# Reading an antibody interface on CcmA, side chain by side chain

The target is CcmA, a cell shape determination protein from Roseobacteraceae bacteria. The site on it consists mostly of beta strands, which present a mix of acidic, basic, polar and hydrophobic side chains.

Target sequence: MADYKTSSSPSAPSQTERKRSTFADDLRIEGNITCEGILEFGGQLTGDLTADAVVLTPTARVKGSVRARQLTIEGKLEGDVTAMHVSIKTGARVMASVAYDRLDIASGAQVEGAYSRVDAGKFKL

Starting antibody Fv: VH: EVQLVQSGAEVKKPGASVKVSCKASGYTFTDHDMHWVRQAPGQGLEWIGYIRTLDGVTTYARKFQGRVTMTADTSTSTVYMELSSLRSEDTAVYYCARLKKIPRWSFAYWGQGTLVTVSS VL: DVQVTQSPSSLSASVGDRVTITCRSSQSLESEDFFVSLSWYLHKPGKAPQLLIYEVSNRASGVPDRFSGSGSGTDFTLTISSLQPEDFATYYCQQYYRMTWTFGQGTKVEIK

In silico complex, binder last:
Amino acid sequence: MADYKTSSSPSAPSQTERKRSTFADDLRIEGNITCEGILEFGGQLTGDLTADAVVLTPTARVKGSVRARQLTIEGKLEGDVTAMHVSIKTGARVMASVAYDRLDIASGAQVEGAYSRVDAGKFKL
Amino acid sequence: EVQLVQSGAEVKKPGASVKVSCKASGYTFTDHDMHWVRQAPGQGLEWIGYIRTLDGVTTYARKFQGRVTMTADTSTSTVYMELSSLRSEDTAVYYCARLKKIPRWSFAYWGQGTLVTVSS
Amino acid sequence: DVQVTQSPSSLSASVGDRVTITCRSSQSLESEDFFVSLSWYLHKPGKAPQLLIYEVSNRASGVPDRFSGSGSGTDFTLTISSLQPEDFATYYCQQYYRMTWTFGQGTKVEIK
């Protein structure tokens, strides 16, 4: 019933929290983005994205590769995807070669390309 | 420096199969897909398809669907293309090629080419 | 399927000439639904093709500034402002559209 932590038991700053990077819709990048946490991207990218979790917001336009544990796509993506969990939302436009363990495609998404399921233990992220 | 080194010339009879290899170096093999393009004598360049080196997912041009198989061996950084049911019109130089990193739609790196001759 | 047609099929020119090669695609590069790209290549017998121009007008690394690309819609042009001895080769345009790479039939540039 009583639940408490011993005093002086610090949790590491990043053990239960992932840092969040948010990029607005007016950003244009030619290059690569790598981070360890959550990346919420709404701009234009020509290049590669790697993060633990990626959200391509409705304004996002990405030409390139996305590698993540979790990927949510609400915008436009063309290229390659490697992600354990892929969620493609209403209004998204995806033309990609996609490797996934779990895939959710919402009604109203536009998807094309090649889609292959890969067991989660085989991902090299 | 990116290098793509292909296997040597082949002579085959109609109806046979040929398997051409392409060994990559100078970059992280699984970061980039590998494409194949051929040129028959007196003809232009013709795209055959590609393989994702990370997971082996393939996309083939409609003309080659059902006759081409591509595989990748990440332990040796090598891609293979096998073309079956060979005909004389399959005589060509076969190239492996890799796209630019940014953007990924133009072929910046090419192997030296492999001549495949199909004759009776 | 996308069709890509080059013109002319061949031409003869002298060192120093301005050379123009055209490429026409059945698919406009102004698609709102999909990315579209057009590239130009140089190819000499016994050698691998060489990328010259990507995305219509961008020179690839190491490509001399005498090579330029232009165009829009369905019509595209490769221009060599002053032809050099090493420029005698066959030139190809190539369109990317919807995970498909399509080459033109080529234009052979020969010494006059």
């Amino acid at each position: 019933m009583a639940d408490y932590k011993t005093s002086s038991s610090p949790s590491a700053p990043s053990q239960t929290e992932r840092k969040r990077s948010t990029f607005a819709d007016d950003l244009r990048i030619e290059g690569n983005i790598t981070c360890e946490g959550i990346l919420e991207f709404g701009g234009q990218l020509t290049g590669d994205l790697t993060a633990d979790a990626v959200v391509l917001t409705p304004t996002a336009r990405v030409k390139g590769s996305v590698r993540a544990r979790q990927l949510t796509i609400e915008g436009k993506l063309e290229g390659d995807v490697t992600a354990m969990h892929v969620s493609i939302k209403t209004g998204a436009r995806v033309m990609a070669s996609v490797a996934y363990d779990r895939l959710d495609i919402a009604s109203g998404a536009q998807v094309e390309g090649a889609y292959s399921r890969v067991d989660a233990g085989k991902f090299k992220l | 420096e990116v290098q793509l080194v292909q296997s040597g010339a082949e002579v085959k009879k109609p109806g046979a199969s040929v398997k051409v290899s392409c060994k990559a170096s100078g970059y992280t093999f699984t970061d980039h897909d590998m494409h194949w393009v051929r040129q028959a004598p007196g003809q232009g360049l013709e795209w055959i398809g590609y393989i994702r080196t990370l997971d082996g997912v393939t996309t083939y041009a409609r003309k080659f669907q059902g006759r081409v198989t591509m595989t990748a061996d990440t332990s040796t950084s090598t891609v293979y293309m096998e073309l079956s049911s060979l005909r004389s019109e399959d005589t060509a130089v076969y190239y492996c090629a890799r796209l630019k990193k940014i953007p990924r739609w133009s072929f910046a790196y090419w192997g030296q080419g492999t001549l495949v001759t199909v004759s009776s | 399927d996308v069709q890509v047609t080059q013109s002319p099929s061949s031409l003869s020119a002298s060192v120093g000439d301005r050379v123009t090669i055209t490429c026409r695609s059945s698919q406009s590069l102004e698609s709102e639904d999909f990315f579209v790209s057009l590239s130009w290549y140089l190819h000499k017998p016994g050698k691998a093709p060489q990328l010259l121009i990507y995305e219509v007008s961008n020179r690839a690394s190491g490509v001399p500034d005498r090579f330029s690309g232009s165009g829009s819609g369905t019509d595209f042009t490769l221009t060599i402002s002053s032809l050099q001895p090493e420029d005698f080769a066959t030139y190809y345009c190539q369109q990317y559209y919807r995970m498909t790479w399509t080459f033109g039939q080529g234009t052979k540039v020969e010494i006059k």

Numbering runs sequentially along each chain. Antibody residues are marked VH or VL, and unmarked residues belong to CcmA. Each variant is built from, and compared with, the incumbent, meaning the best design so far. All structures and outcomes here are computed, not measured in a lab.

## 1. VH R52S and VL M99V

Is the variant with VH R52S and VL M99V a stronger binder than the starting design, or a weaker one?

Prediction: A far weaker one.

VH R52 hydrogen-bonds to T82, S97 and the backbone of V81 and S97, while VL M99 rests against M95, A96 and G113. With both shortened, the antibody cannot be placed reliably, and either replacement could be responsible.

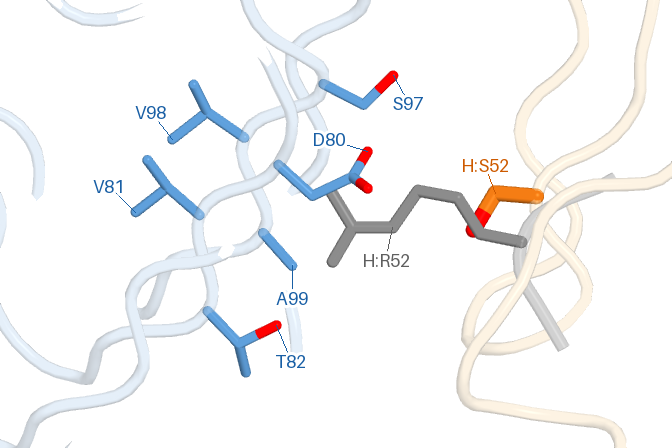
VH R52S near D80, V81, T82 and S97, with the old side chain gray, the new one orange and target residues blue. In every panel, a dashed line is a polar contact in that particular model; a bond that most other predictions lack is treated as absent in the text.

## 2. VL M99Y

What happens to binding with VL M99Y?

Prediction: It likely drops sharply.

No dependable binding arrangement emerges. Methionine can bend to follow the surface of M95, A96 and G113, which tyrosine's rigid ring may be unable to do.

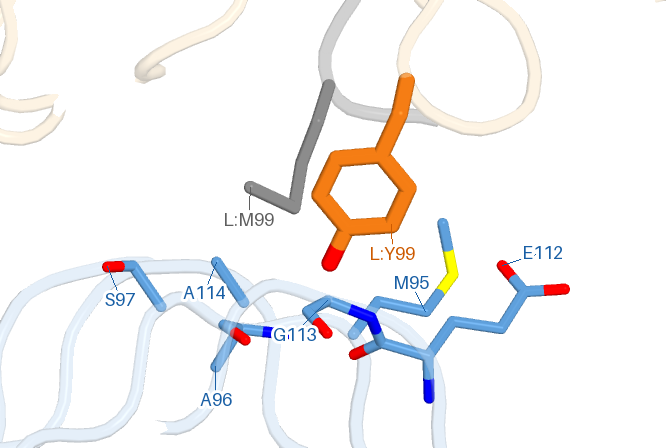
VL M99Y beside the target's M95, A96 and G113.

## 3. VL D33K/F35L

Does VL D33K/F35L push affinity up or down?

Prediction: Down, by a lot.

In the incumbent, VL D33 forms a salt bridge with R93, and VL F35 lies against K63 and E78. Lysine could repel R93, and leucine offers less surface than phenylalanine. The variant's placement is too uncertain to confirm either effect.

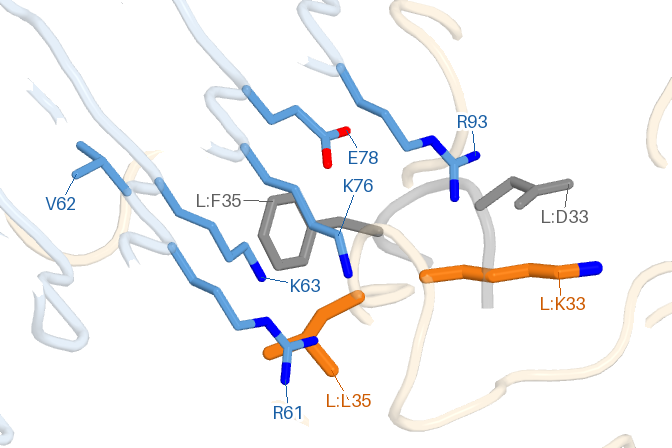
VL D33K/F35L with the target's K63, E78 and R93.

## 4. VH D33N

Is VH D33N worth pursuing for binding?

Prediction: Yes, it is expected to bind far better.

VH D33 holds a negative charge close to another, D80. Asparagine is nearly the same size but neutral, and it hydrogen-bonds to D80. Turning repulsion into attraction probably explains the gain, even though the salt bridge from VL E55 to K63 is lost. This variant becomes the incumbent.

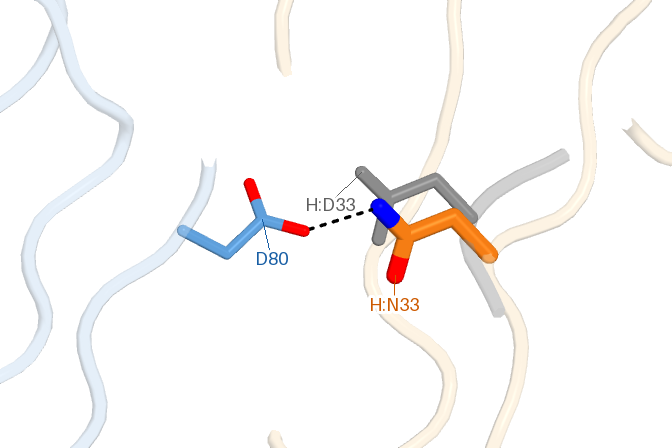
VH D33N next to the target's D80.

## 5. VH N33K/I102S

Which better describes VH N33K/I102S: a stronger binder than the incumbent, or a weaker one?

Prediction: A weaker one.

VH K33 makes a salt bridge with D80, but serine at VH 102 gives up isoleucine's contact with E30 and G31. The lost packing may outweigh the new charge pair, or lysine may itself fit less well than asparagine.

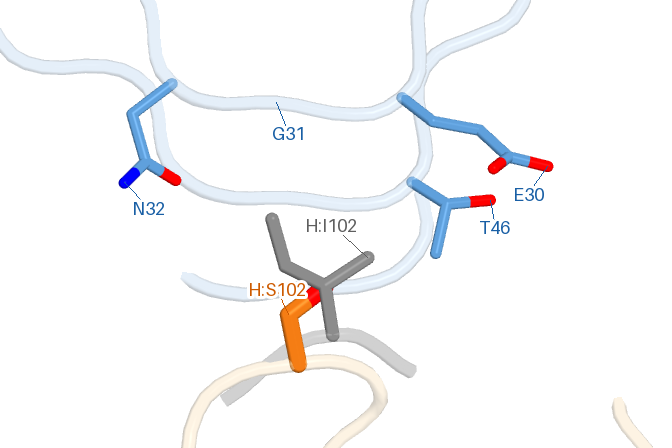
VH I102S near the target's E30, G31, N32 and T46.

## 6. VH N33Y and VL Y96R

What happens to binding when VH N33Y joins VL Y96R?

Prediction: It likely falls steeply.

Both original residues hydrogen-bond to acids, VH N33 to D80 and VL Y96 to E78. Arginine might seem a natural partner for E78, yet the pair yields no trustworthy complex, and the cause cannot be narrowed to one replacement.

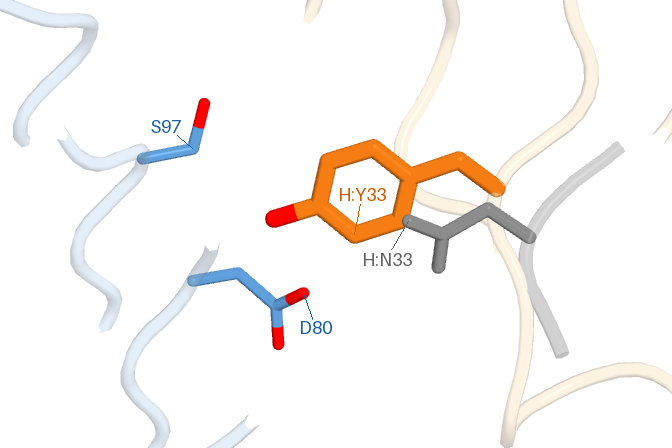
VH N33Y with the target's D80 and S97.

## 7. VH L54E and VL F35P

Which way do VH L54E and VL F35P move affinity?

Prediction: Up.

VH L54 leans on R67 and T82, and glutamate there forms a salt bridge with R67, a plausible source of the gain. Proline at VL 35 only grazes T46 and K63, giving up a backbone hydrogen bond to E78. Nearby, VL D33 moves from R93 to Q44 and R61, while VH D31 loses its own bridge to R67. Neither replacement is tested alone, and both enter the new incumbent.

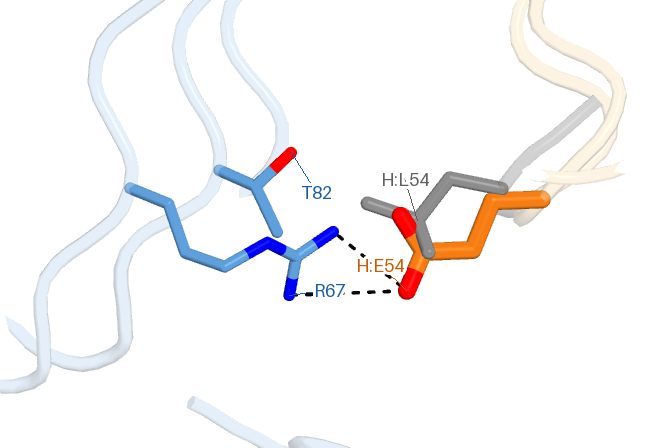
VH L54E beside the target's R67 and T82.

## 8. VH N33S/Y50E/I102N

Is VH N33S/Y50E/I102N worth pursuing?

Prediction: No, it is expected to bind worse.

VH N33 and VH Y50 both hydrogen-bond to D80. Serine loses that contact, and glutamate brings a negative charge close to the acid. Asparagine at VH 102 merely skims the surface where isoleucine meets G31. Renewed repulsion at D80 is a reasonable suspect, though all three may contribute.

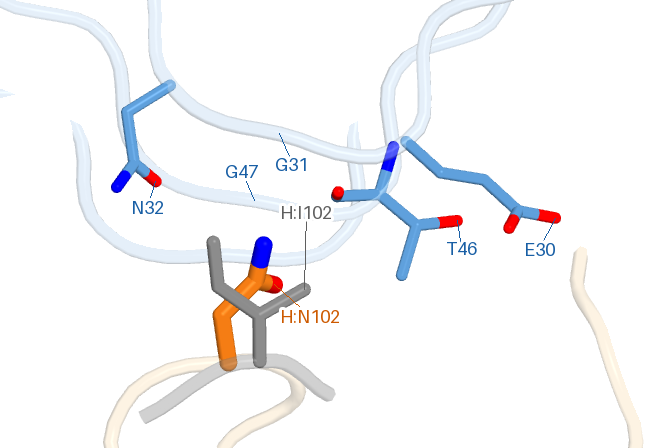
VH I102N near the target's E30, G31 and T46.

## 9. VH R52M

Does VH R52M make a stronger binder or a weaker one?

Prediction: A much weaker one.

Methionine lies against D80 and S97 but cannot reproduce arginine's hydrogen bonds to V81, T82 and S97. New bonds from VH Y50 to S97 and VH D55 to T82 apparently fail to compensate. This single replacement suggests that the position needs arginine's polar tip as well as its length.

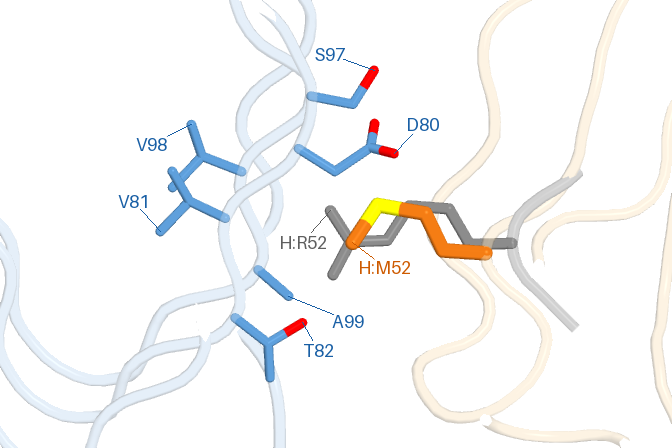
VH R52M with the target's D80, V81, T82 and S97.

## 10. VH K101A/W105N

What happens to binding with VH K101A/W105N?

Prediction: It likely stays about the same.

VH K101 only brushes N32, so alanine has little to lose. VH W105 covers K63 and G64, whereas asparagine hardly reaches K63. That packing seems dispensable here, or is perhaps offset as VL F34 gains contact with E78. The incumbent stays.

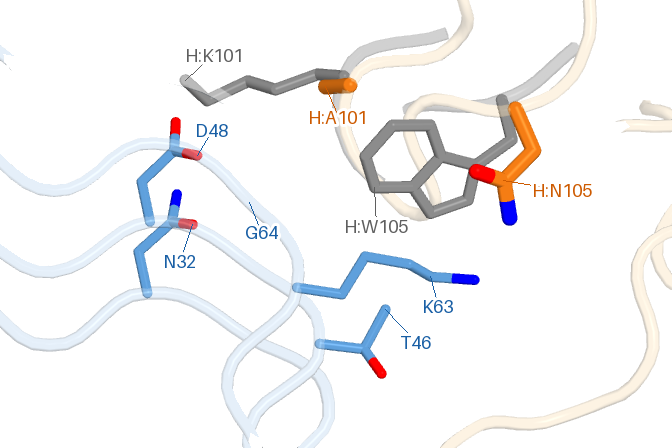
VH K101A/W105N near the target's N32, K63 and G64.

## 11. VH R52N

Would you expect VH R52N to push affinity up or down?

Prediction: Far down.

The complex has no reliable arrangement. Asparagine can donate hydrogen bonds, but it is probably too short to span V81, T82 and S97 as arginine does. Alongside VH R52M, this suggests that neither polarity nor length suffices alone.

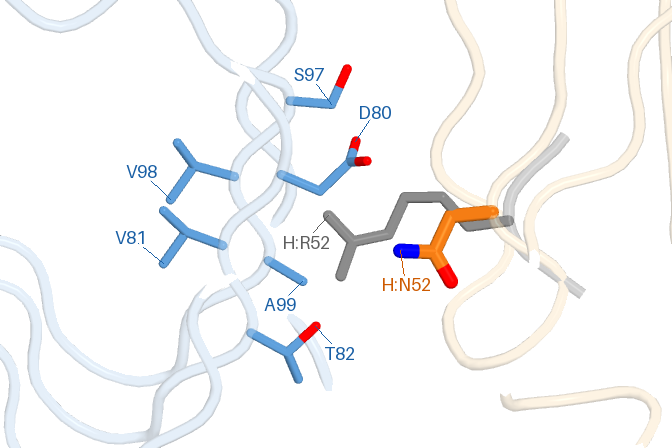
VH R52N facing the target's V81, T82 and S97.

## 12. VH P103Y/R104L

Is VH P103Y/R104L worth keeping for binding?

Prediction: No, it is expected to bind worse.

VH R104 forms a salt bridge with D48 and a hydrogen bond with S65. Leucine makes neither and settles against T46. Tyrosine at VH 103 finds no lasting partner, where proline lightly touches E30 and T46. The cost could come from lost polar contacts, a less rigid loop or both.

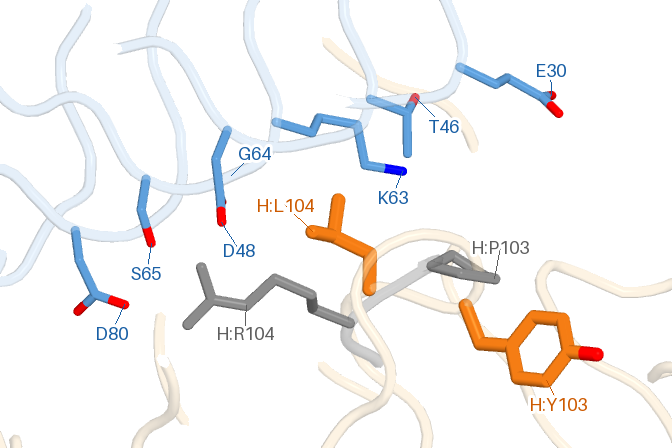
VH P103Y/R104L with the target's E30, T46, D48 and S65.

## 13. VH Y50K and VL F34R

Is the variant with VH Y50K and VL F34R a stronger or a weaker binder?

Prediction: A far weaker one.

VH Y50 touches and hydrogen-bonds to D80, while VL F34 lies across R61, V62 and K63. Both rings disappear, and the new arginine could be repelled by R61 and K63. With no credible placement for the variant, that remains an inference.

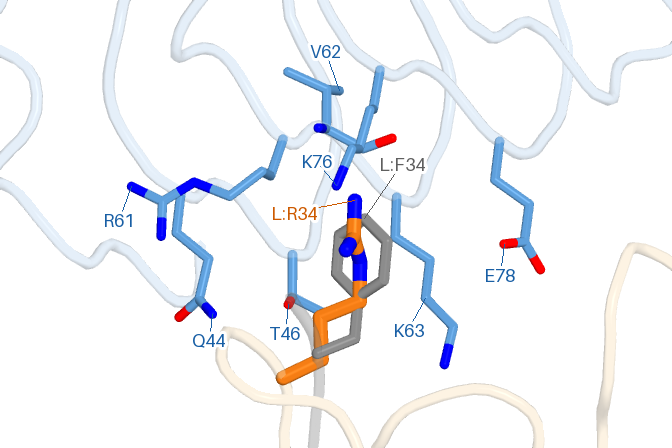
VL F34R near the target's R61, V62 and K63, with the variant laid onto the earlier design's pose.

## 14. VH R104K

What does VH R104K do to binding?

Prediction: It likely changes little.

Lysine preserves both the salt bridge to D48 and the hydrogen bond to S65. Either long, positive side chain appears to serve here, and the incumbent keeps its arginine.

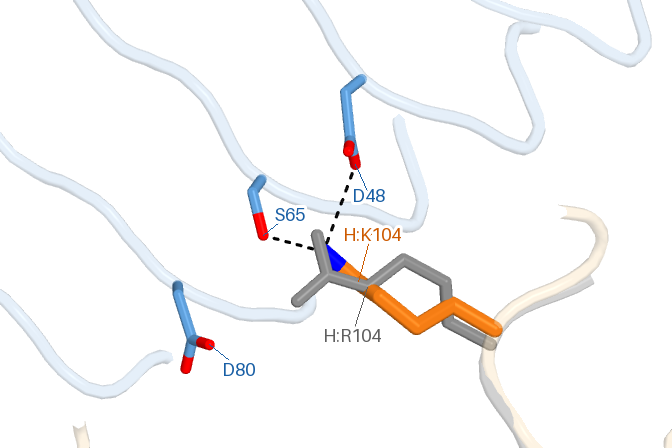
VH R104K beside the target's D48, S65 and D80.

## 15. VH V57N/R104L and VL F34M

Do VH V57N/R104L and VL F34M together raise or lower affinity?

Prediction: They lower it greatly.

Separate patches change at once: VH V57 against S116, VH R104 at D48 and S65, and VL F34 over R61, V62 and K63. The resulting complex is too uncertain to show which matters most.

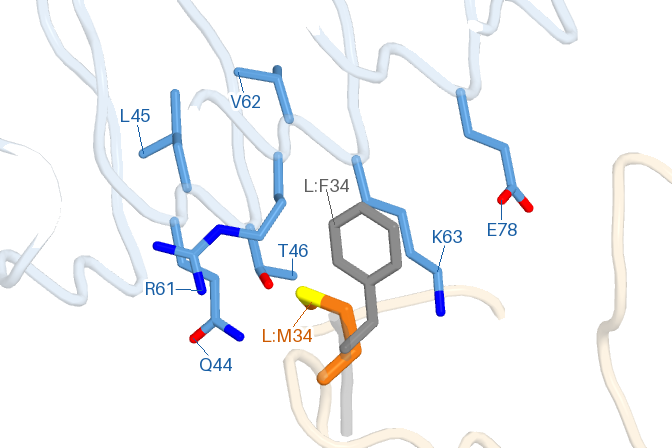
VL F34M near the target's R61, V62 and K63, with the variant overlaid on the earlier design's pose.

## 16. VL M99F

Is VL M99F worth pursuing for binding?

Prediction: No, it is expected to bind far worse.

Methionine sits against G79, M95 and A96. Phenylalanine still meets M95 and A96 and also reaches S97 and G113, but VL R98 loses a backbone hydrogen bond to E78 and VH W105 leaves G64. The contacts alone hardly explain so large a drop. As with tyrosine, a rigid ring may disturb the surrounding fit.

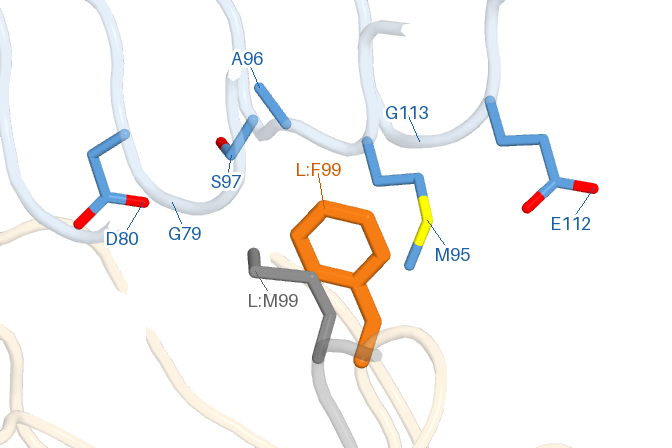
VL M99F among the target's G79, M95, A96, S97 and G113.

## 17. VH K100L/I102P and VL S31D

Do VH K100L/I102P and VL S31D give a stronger binder or a weaker one?

Prediction: A stronger one.

Proline at VH 102 rests on T46, where isoleucine meets G31 instead. Its neighbors adjust: VH P103 settles against T46 and K63, and VH R104 switches its salt bridge from D48 to E30. VH 100 has no consistent target contact before or after.

VL S31 also lacks a steady partner, but aspartate there pairs with R93, despite lying near the negative E78. The reseated loop and the added salt bridge may both help, and all three replacements are carried forward.

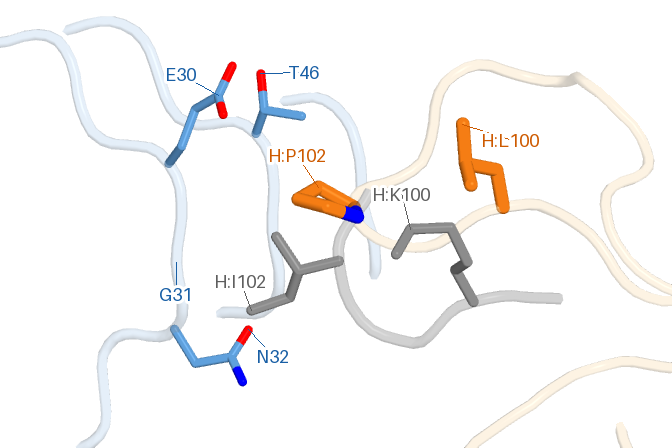
VH K100L/I102P with the target's E30, G31, N32 and T46.

## What CcmA asks of a binder

The best design overall is variant 17, which carries VH D33N/L54E/K100L/I102P and VL S31D/F35P. It is predicted to bind far better than the start, with a confidently modelled interface.

Final sequence: VH: EVQLVQSGAEVKKPGASVKVSCKASGYTFTDHNMHWVRQAPGQGLEWIGYIRTEDGVTTYARKFQGRVTMTADTSTSTVYMELSSLRSEDTAVYYCARLLKPPRWSFAYWGQGTLVTVSS VL: DVQVTQSPSSLSASVGDRVTITCRSSQSLEDEDFPVSLSWYLHKPGKAPQLLIYEVSNRASGVPDRFSGSGSGTDFTLTISSLQPEDFATYYCQQYYRMTWTFGQGTKVEIK

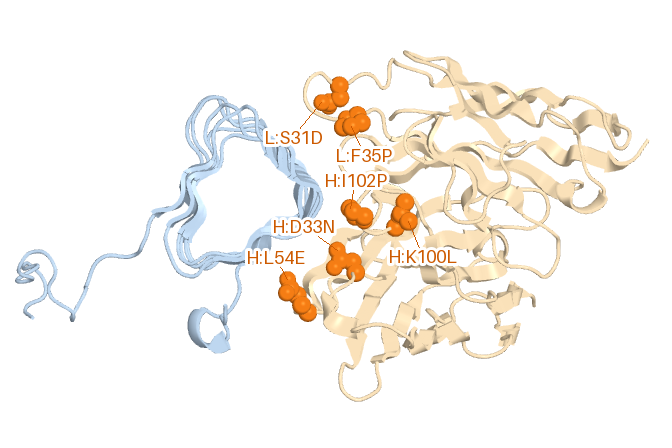
The whole final complex, with the target pale blue, the binder pale orange and side chains that differ from the start as orange spheres.

The clearest preferences come from single replacements. The predictions favor arginine at VH 52 for its hydrogen bonds to V81, T82 and S97, flexible methionine at VL 99 against M95 and A96, and neutral asparagine at VH 33 facing D80.

With less certainty, because these positions change only in combination, they favor tyrosine at VH 50 by D80, glutamate at VH 54 opposite R67, and aromatic rings at VL 34 over R61 to K63 and at VL 96 against E78. The same caution applies to prolines at VH 102 and 103 against T46 and aspartate at VL 31 near R93. VH 104 accepts either arginine or lysine where tested, and VH 101 and 105 tolerate smaller side chains together.

The predictions argue against acidic residues beside D80, aromatic rings at VL 99, and shorter or nonpolar substitutes at VH 52. They favor matching the target's charges patch by patch, provided each side chain also has the reach and shape to fit.